The target was an anti-sigma factor antagonist from Bacillota, possibly a single domain of it.

Target sequence: MENGANYKVRGTVLYALMPKEVDHHSSQEMKLGIAEARGKRKVTRLVFDFSKTDFMDSSGIGMILGRYKEMAAVGGEVFVKDASPRVKKILEMSGIYRIVQSWDGQNEERGR

Starting nanobody, numbered sequentially like the target and not by an antibody scheme: EVQLVESGGGLVQAGGSLRLSCVASGIGLSNRLTAWYRQPPGNERDWVATIVDDFTLYADSVKGRFTVSRDNAKNTLYLQMNSLEPEDTATYYCWDARNFIWGQGTLVTVSS

Predicted complex (target, then binder):
């Protein structure tokens, strides 16, 4: 299986599908990939999708915080989707849920 | 071996200030996610503040009163606590996300 990140924009929502391992290297690549996607389209909500992620270190938390500050500067929001118990633990213990929200299917807009 | 040692706790009157220190050995604290937690008597351990890279986060109950900072040359994390309230009485712990380790804690007692 591929271990890279993918980016998809639907309307004004940018979905970042996180890699299998979120570490210093992949976090630096994701900073660039998210910046590129935001440069092409107006993005008001950024969703970090952890459905394929087995592990994340503190570099991942820093990457998310950086994107939160960028999004907040333009009135945007940041969400987390499908974190495993292991990934959720570092998200919880870092306190990051004070500033990001859980993404569920009800947040997605479908033409209305 | 990796160790975190907290110090600086003590008895202080409400409205007073304390500065806690957390000295790390066996690891460097620069660019790491480190957090302060506290455990009030008879209660569970609560998140207080996080520092990672240049980012800081605070629990609502301490925002504006507490400041987390780091001195990389001394490999030390600080928690400056101002305007202390009796509700701040707790054992304070520092936590390192990479090794998932805690210090032994330092007791802060705030008297009315």
């Amino acid at each position: 299986m591929e271990n890279g990140a993918n980016y998809k924009v639907r309307g004004t929502v940018l979905y970042a599908l996180m890699p299998k391992e979120v570490d210093h290297h992949s976090s630096q690549e994701m900073k660039l990939g998210i910046a590129e996607a935001r440069g092409k389209r107006k993005v008001t909500r950024l969703v970090f999708d952890f459905s394929k992620t087995d592990f994340m270190d503190s570099s991942g938390i820093g990457m998310i915080l950086g994107r939160y500050k960028e999004m907040a500067a333009v009135g945007g929001e940041v969400f987390v989707k499908d974190a495993s118990p292991r990934v959720k633990k570092i998200l919880e213990m870092s306190g990051i849920y004070r500033i990001v929200q859980s993404w569920d299917g009800q947040n997605e807009e479908r033409g209305r | 071996e990796v160790q975190l040692v907290e110090s600086g706790g003590g008895l202080v009157q409400a409205g007073g200030s304390l500065r806690l220190s957390c000295v790390a050995s066996g690891i460097g604290l620069s660019n790491r996610l480190t957090a302060w937690y506290r455990q009030p008597p008879g209660n569970e351990r609560d998140w207080v503040a996080t520092i990672v890279d240049d980012f800081t986060l605070y629990a609502d109950s301490v925002k504006g009163r507490f400041t987390v900072s780091r001195d990389n040359a001394k490999n030390t994390l600080y928690l400056q606590m101002n305007s202390l309230e009796p509700e701040d009485t707790a054992t304070y712990y520092c936590w390192d996300a990479r090794n998932f380790i805690w210090g032994q804690g330092t007791l802060v007692t705030v008297s009315s």

All structures, and all gains, losses and ties described here, were computed rather than measured.

In the first round's variant, Ala97→Met in CDR3, the predicted bond with the target was much stronger than in the starting design. Alanine had reached only the target's Ile90. Methionine kept that contact and extended to Asp57, Ser58 and Ile61, while the binder's Val52 also met target Ser58. The long, flexible side chain probably filled space beside the two isoleucines that a methyl group had left empty. This variant became the working design.

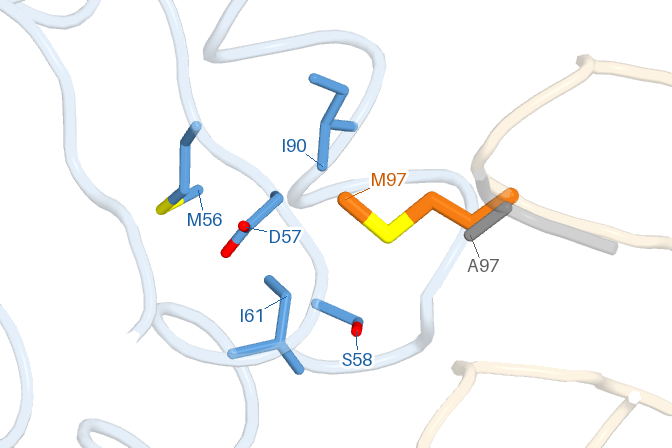
Ala97→Met beside target Met56, Asp57, Ser58, Ile61 and Ile90, with the old side chain gray, the new one orange and the target's residues blue. These views use one predicted model apiece and draw its polar contacts as dashes; the text counts only contacts that most of the models share.

Leu33→Ile, in CDR1, was predicted to come out far behind the working design. Leucine had rested against the target's Ile61 and Ser94, whereas isoleucine made no lasting contact. The binder's Val52 picked up target Ile61, but its Phe100 lost target Met93. The two isomers are similarly hydrophobic, so shape was the likely cause, with isoleucine branching closer to the backbone. Leu33 stayed.

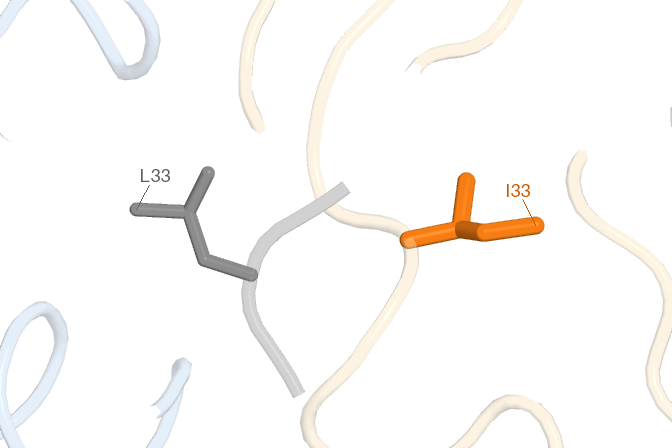
Leu33→Ile, with the old binder laid onto the new pose and no target residue near enough to draw.

With Met97→Leu installed, the nanobody was expected to be a markedly inferior binder. Leucine still touched the target's Ser58 and Ile90 but gave up Asp57 and Ile61, and the binder's Phe100 again came away from target Met93. A shorter, forked side chain apparently could not span the site as methionine had, so methionine was retained.

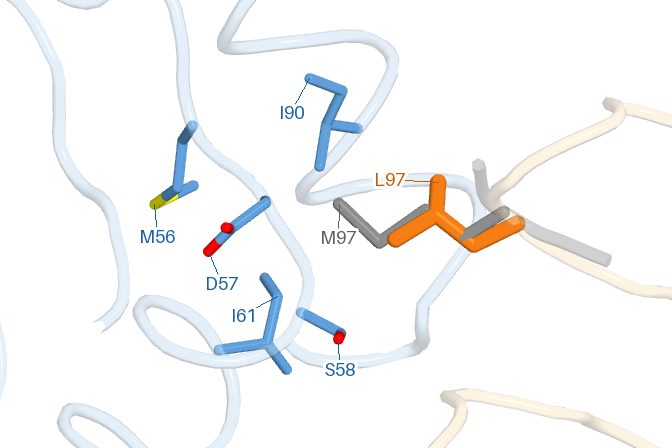
Met97→Leu with target Met56, Asp57, Ser58, Ile61 and Ile90.

After Asp53→Glu in CDR2, the modelled interface was more stable. Aspartate had made no consistent contact, and glutamate, longer by a methylene, just grazed the target's Ser58, Ser59 and Gly62. Elsewhere, a salt bridge formed between the binder's framework Asp60 and the target's Arg98. The extra reach or a small adjustment of the pose may have helped, though such light contacts explained the gain only in part. Glu53 joined Met97 in the working design.

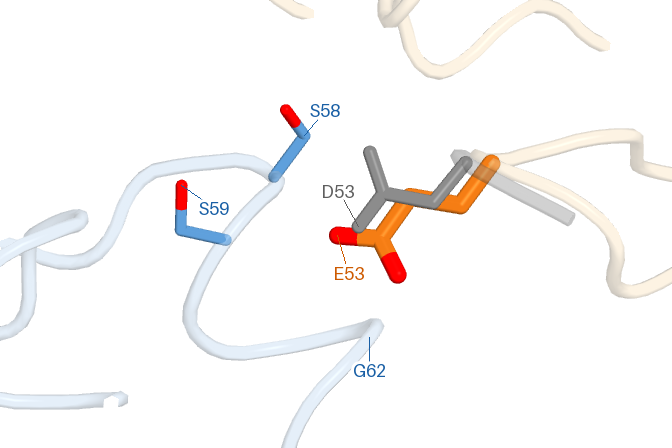
Asp53→Glu with target Ser58, Ser59 and Gly62.

In terms of predicted binding, Arg32→Lys in CDR1 left the nanobody on par with the working design. Arginine had no regular partner on the target, and lysine only brushed Ser58. The binder's Met97 regained a contact with target Ile61 that had faded in the working design. Exchanging one flexible, positive side chain for another at the rim seemed to matter little, and the mutation was not kept.

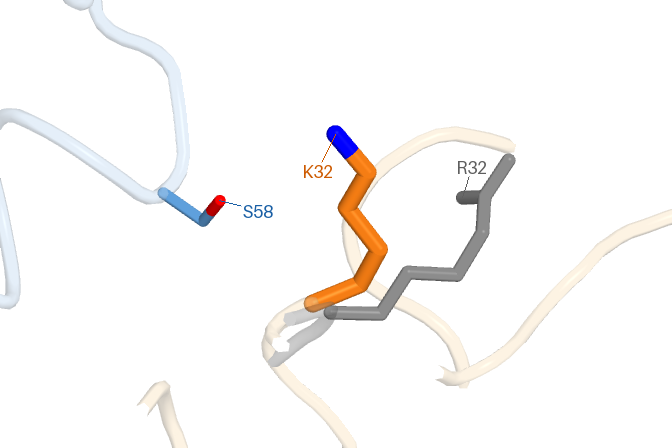
Arg32→Lys next to target Ser58.

Leu33→Ser appeared to compromise predicted binding severely. The variant could not be placed on the target with confidence, so there were no new contacts to interpret. A small, polar serine presumably could not replace the hydrocarbon surface that leucine had laid against the target's Ile61 and Ser94. The working design was unchanged.

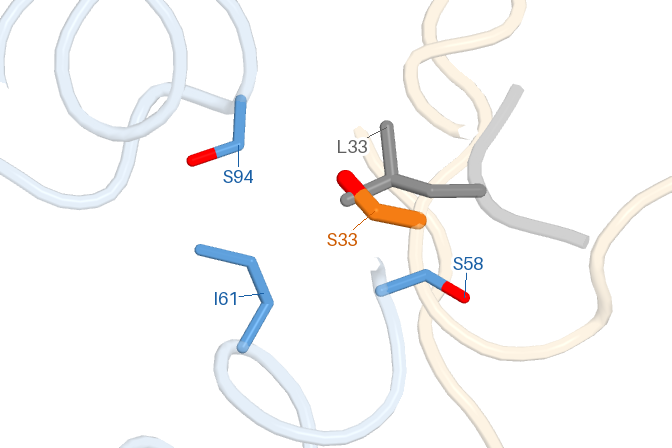
Leu33→Ser with target Ser58, Ile61 and Ser94.

Met97→Leu was tried again, now with Glu53 present, and the computed bond with the target was much weaker than in the working design. Here methionine had touched the target's Asp57, Ser58 and Ile90, and leucine held on to Ile90 alone. The same result in both backgrounds supported the idea that this position needed reach as well as hydrophobicity. Met97 stayed.

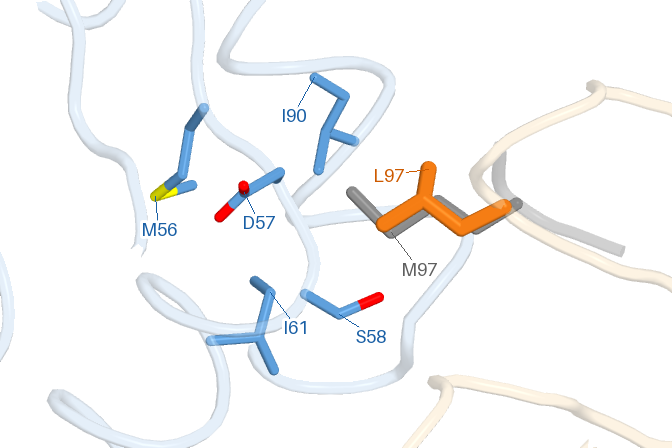
Met97→Leu in the Glu53 background, with target Met56, Asp57, Ser58, Ile61 and Ile90.

Leu33→Phe was forecast to fall well behind the working design. The ring kept the target's Ser94 and touched Ser58, but lost Ile61, which the binder's Val52 took up. The binder's Phe100 also traded target Met93 for Ile90, suggesting that the added bulk rearranged its surroundings. With isoleucine, serine and phenylalanine all faring badly, the site seemed to need leucine's particular size and shape, and leucine was kept.

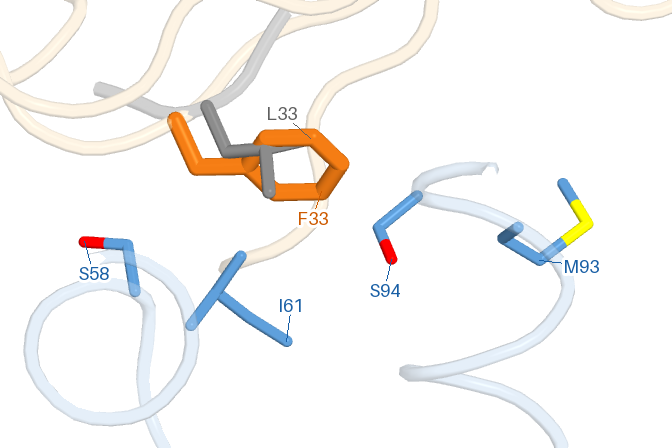
Leu33→Phe with target Ser58, Ile61, Met93 and Ser94.

Carrying Met97→Phe, the nanobody was predicted to be a far poorer binder. No reliable model of the complex emerged, leaving the ring's contacts unknown. Methionine had lain along the target's Asp57, Ser58 and Ile90, and a slim, bendable chain may have fitted there in a way that neither a rigid ring nor leucine's fork could. The mutation was dropped.

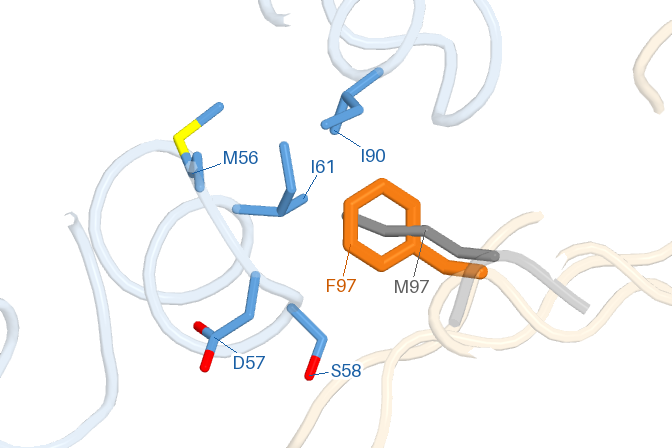
Met97→Phe with target Met56, Asp57, Ser58, Ile61 and Ile90.

The interface after Phe55→Tyr in CDR2 was computed to be about as stable as before. Phenylalanine had covered the target's Gly62, Leu65 and Gly66, where the glycines left room for a ring to lie close to the helix. Tyrosine did the same and also reached Lys69. The binder's Met97 recovered target Ile61, while its Asp60 lost the salt bridge to target Arg98. The added hydroxyl brought no net benefit, and Phe55 remained.

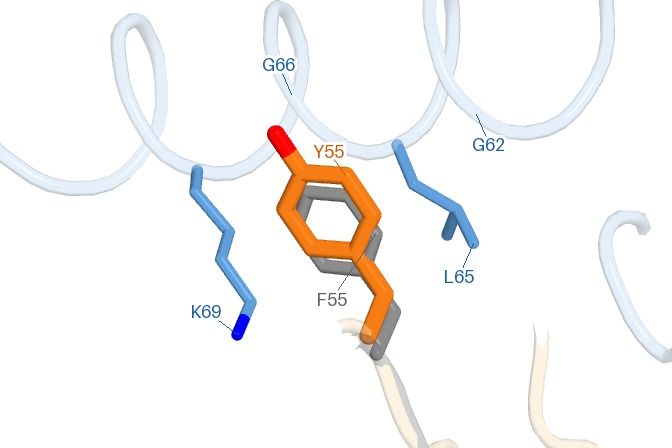
Phe55→Tyr with target Gly62, Leu65, Gly66 and Lys69.

As for Phe55→His, it left the binder roughly level with the working design in predicted affinity. The smaller ring kept the target's Gly62 and Leu65 and lost Gly66, but formed a hydrogen bond to the Gly62 backbone. The binder's Val52 and Leu57 gained target Gly62 and Gly95, respectively, and the salt bridge from its Asp60 disappeared again. This patch seemed to accept rings of varied size and polarity. Histidine was not adopted.

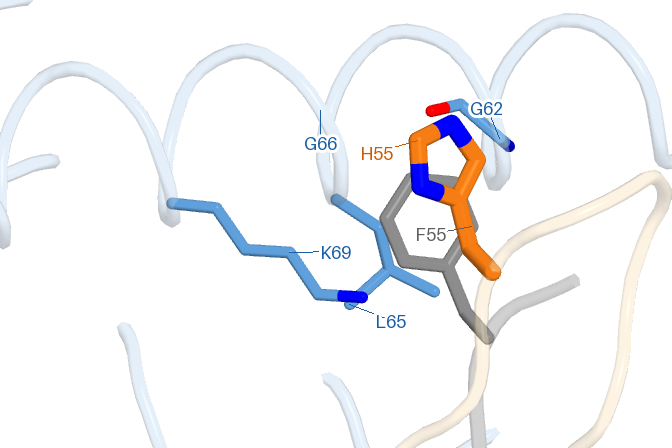
Phe55→His with target Gly62, Leu65, Gly66 and Lys69.

Thr50→Leu, also in CDR2, appeared to reduce predicted binding. Threonine had sat against the target's Ser94 and hydrogen-bonded to its backbone. Leucine, lacking a hydroxyl, only skimmed Leu65 and Ser94, although the binder's Trp47 now bonded to the Ser94 backbone instead. The salt bridge from binder Asp60 was lost too, but it had also vanished in neutral rounds, so losing threonine's snug polar fit was the likelier cause. Thr50 was retained.

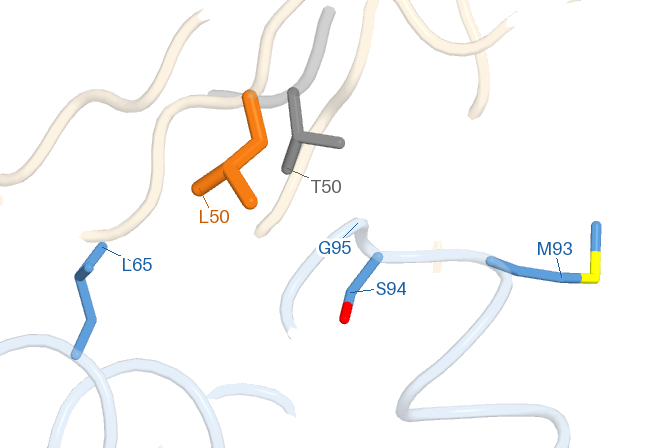
Thr50→Leu with target Leu65, Met93, Ser94 and Gly95.

In the Phe100→Leu variant, altered in CDR3, the modelled bond with the target was weaker than in the working design. The ring had leaned on the target's Lys89 and Met93, and leucine engaged neither consistently. It probably lacked the length and flat face needed to cover the methionine and the hydrocarbon part of the lysine. Phe100 stayed.

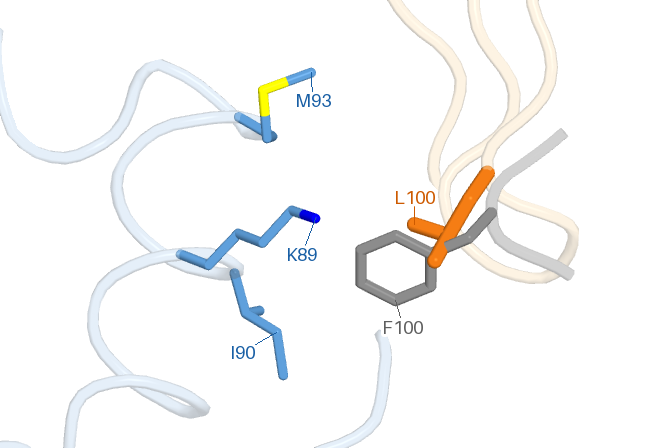
Phe100→Leu with target Lys89, Ile90 and Met93.

Trp95→Tyr, in CDR3, was expected to trail the working design by a wide margin. Tryptophan had pressed against the target's Met93, while the tyrosine variant yielded no trustworthy arrangement of the two proteins. Aromatic rings pair well with methionine, but a single ring was apparently not enough here, perhaps because the broad indole also supported nearby binder residues. The mutation was set aside.

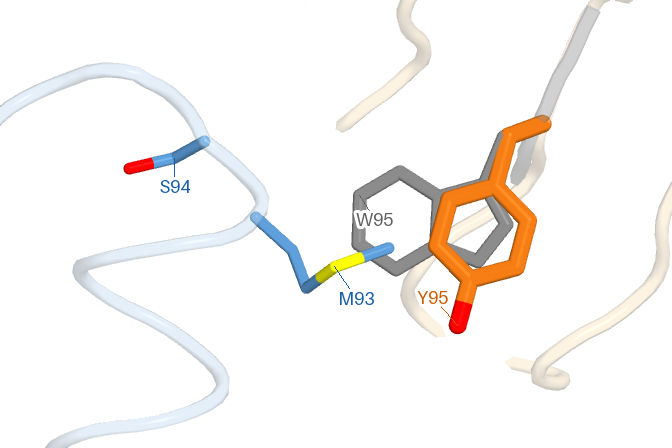
Trp95→Tyr with target Met93 and Ser94.

With Arg98→Asp installed in its CDR3, the nanobody was predicted to be a far superior binder. Arginine had found no stable partner. Aspartate nestled against the target's Ser58 and hydrogen-bonded to both its side chain and its backbone. Near the start of a helix, as here, backbone NH groups are often free to bond with a short carboxylate, and this seemingly outweighed the like charge of target Asp57 nearby. The binder's Leu33 also gained packing and a backbone hydrogen bond with target Ser58, and its Met97 regained target Ile61, though its Phe55 lost target Gly62. Asp98 was carried into the working design.

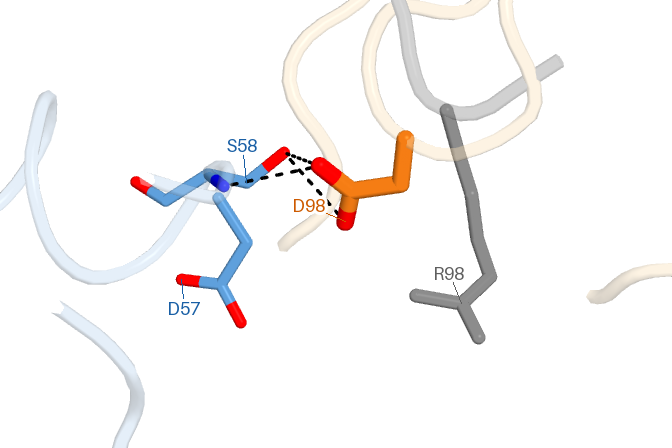
Binder Arg98→Asp with target Asp57 and Ser58.

Following Trp95→Val, the predicted interface was much less stable. Valine scarcely reached the target's Met93. The binder's Met97 took up that residue and let go of target Asp57, while its Leu33 gained target Ile90 but lost the backbone bond to Ser58. Neighbors may have shifted toward the space the indole had left. As with tyrosine, a smaller side chain seemed unable to stand in for tryptophan, which was kept.

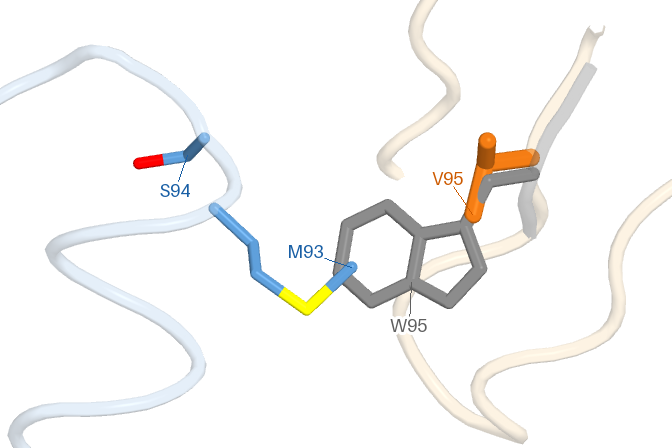
Trp95→Val with target Met93 and Ser94.

For binding the target, Arg32→Tyr was predicted to make the nanobody inferior to the working design. Both side chains only grazed the target's Ser58, and the one other change was a contact gained between binder Val52 and target Gly62. The contacts did not explain the decline. Since lysine had been tolerated earlier, positive charge or flexibility may have mattered. Arg32 remained.

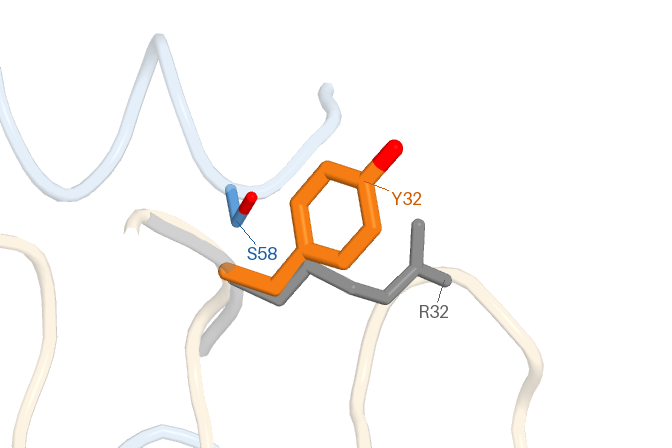
Arg32→Tyr next to target Ser58.

Tyr58→Phe, in the binder's CDR2, appeared to be neutral for predicted binding. Tyrosine had formed a hydrogen bond to the target's Arg98 through its own backbone, and phenylalanine made only a glancing contact with that residue. Neither the hydroxyl nor that bond seemed to contribute much, and the working design stayed as it was.

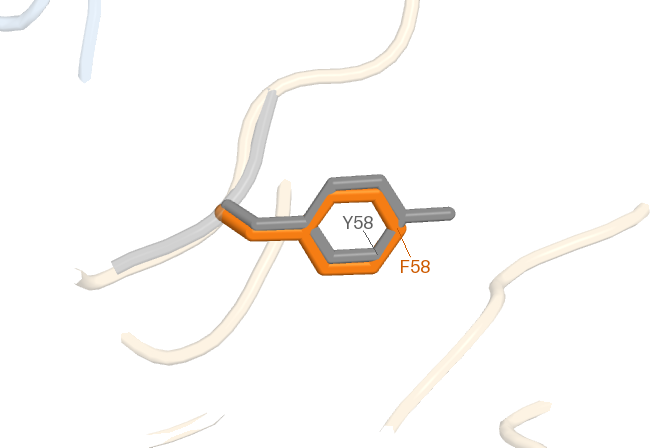
Binder Tyr58→Phe, with no target residue close enough to draw.

In the Val52→Ser variant, changed in CDR2, the computed bond with the target was weaker than in the working design. Valine had lightly touched the target's Ser58, Ile61, Gly62 and Leu65, and serine skimmed only Gly62 and Leu65. The binder's Leu33 lost its backbone bond to target Ser58, and its Phe55 exchanged target Gly66 for Tyr68. Despite its light touch, valine may have been a hydrophobic filler that steadied these neighbors, and it was retained.

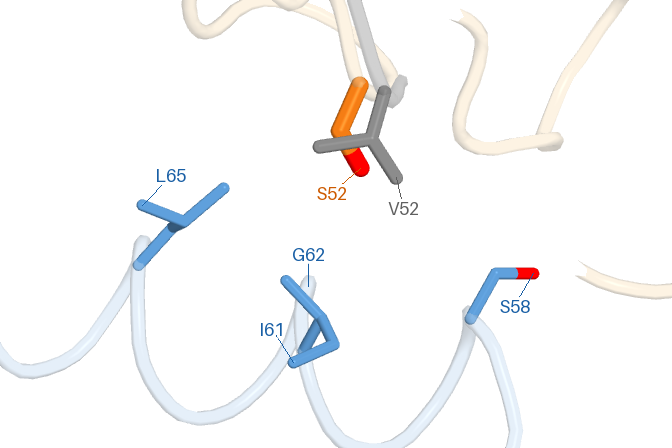
Val52→Ser with target Ser58, Ile61, Gly62 and Leu65.

The best design overall combined Asp53→Glu, Ala97→Met and Arg98→Asp. It was predicted to bind far better than the starting nanobody, with a confidently modelled interface.

Final sequence: EVQLVESGGGLVQAGGSLRLSCVASGIGLSNRLTAWYRQPPGNERDWVATIVEDFTLYADSVKGRFTVSRDNAKNTLYLQMNSLEPEDTATYYCWDMDNFIWGQGTLVTVSS

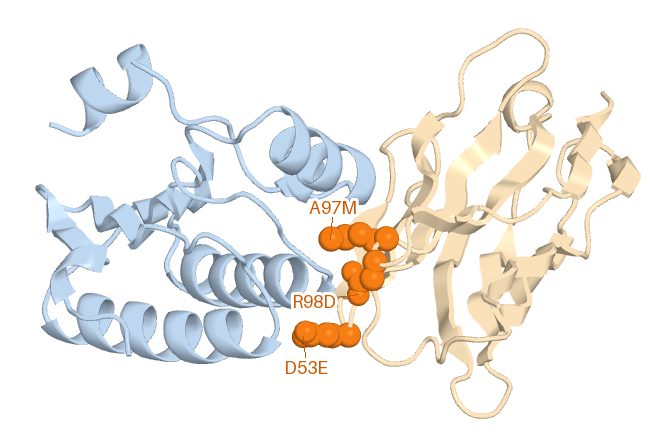
The whole final complex, with the target pale blue, the binder pale orange and the side chains that differ from the start as orange spheres.

The predictions favored a binder that fitted closely over the target's largely helical surface around Ile61, Ile90 and Met93. On the binder, that meant a long, unbranched methionine at 97, leucine at 33 and tryptophan at 95. The target's Met93 was surrounded by aromatic binder residues: Trp95, Phe100 and Trp102 lay against it, and Tyr37 bonded to its backbone. A small hydrophobic residue suited binder position 52, and phenylalanine, tyrosine or histidine served about equally at 55, over target Leu65.

The favored polar groups were short and placed to form hydrogen bonds, with binder Asp98 at target Ser58 and binder Thr50 at the backbone of target Ser94. At the rim, glutamate was preferred to aspartate at binder position 53, and a flexible, positive residue to tyrosine at 32. The predictions argued against shrinking the binder's Trp95 or Phe100, making Val52 polar, or replacing Thr50 with a larger hydrophobic residue. They also warned against treating hydrophobic side chains as interchangeable at binder positions 33 and 97, where even conservative swaps carried a large predicted cost.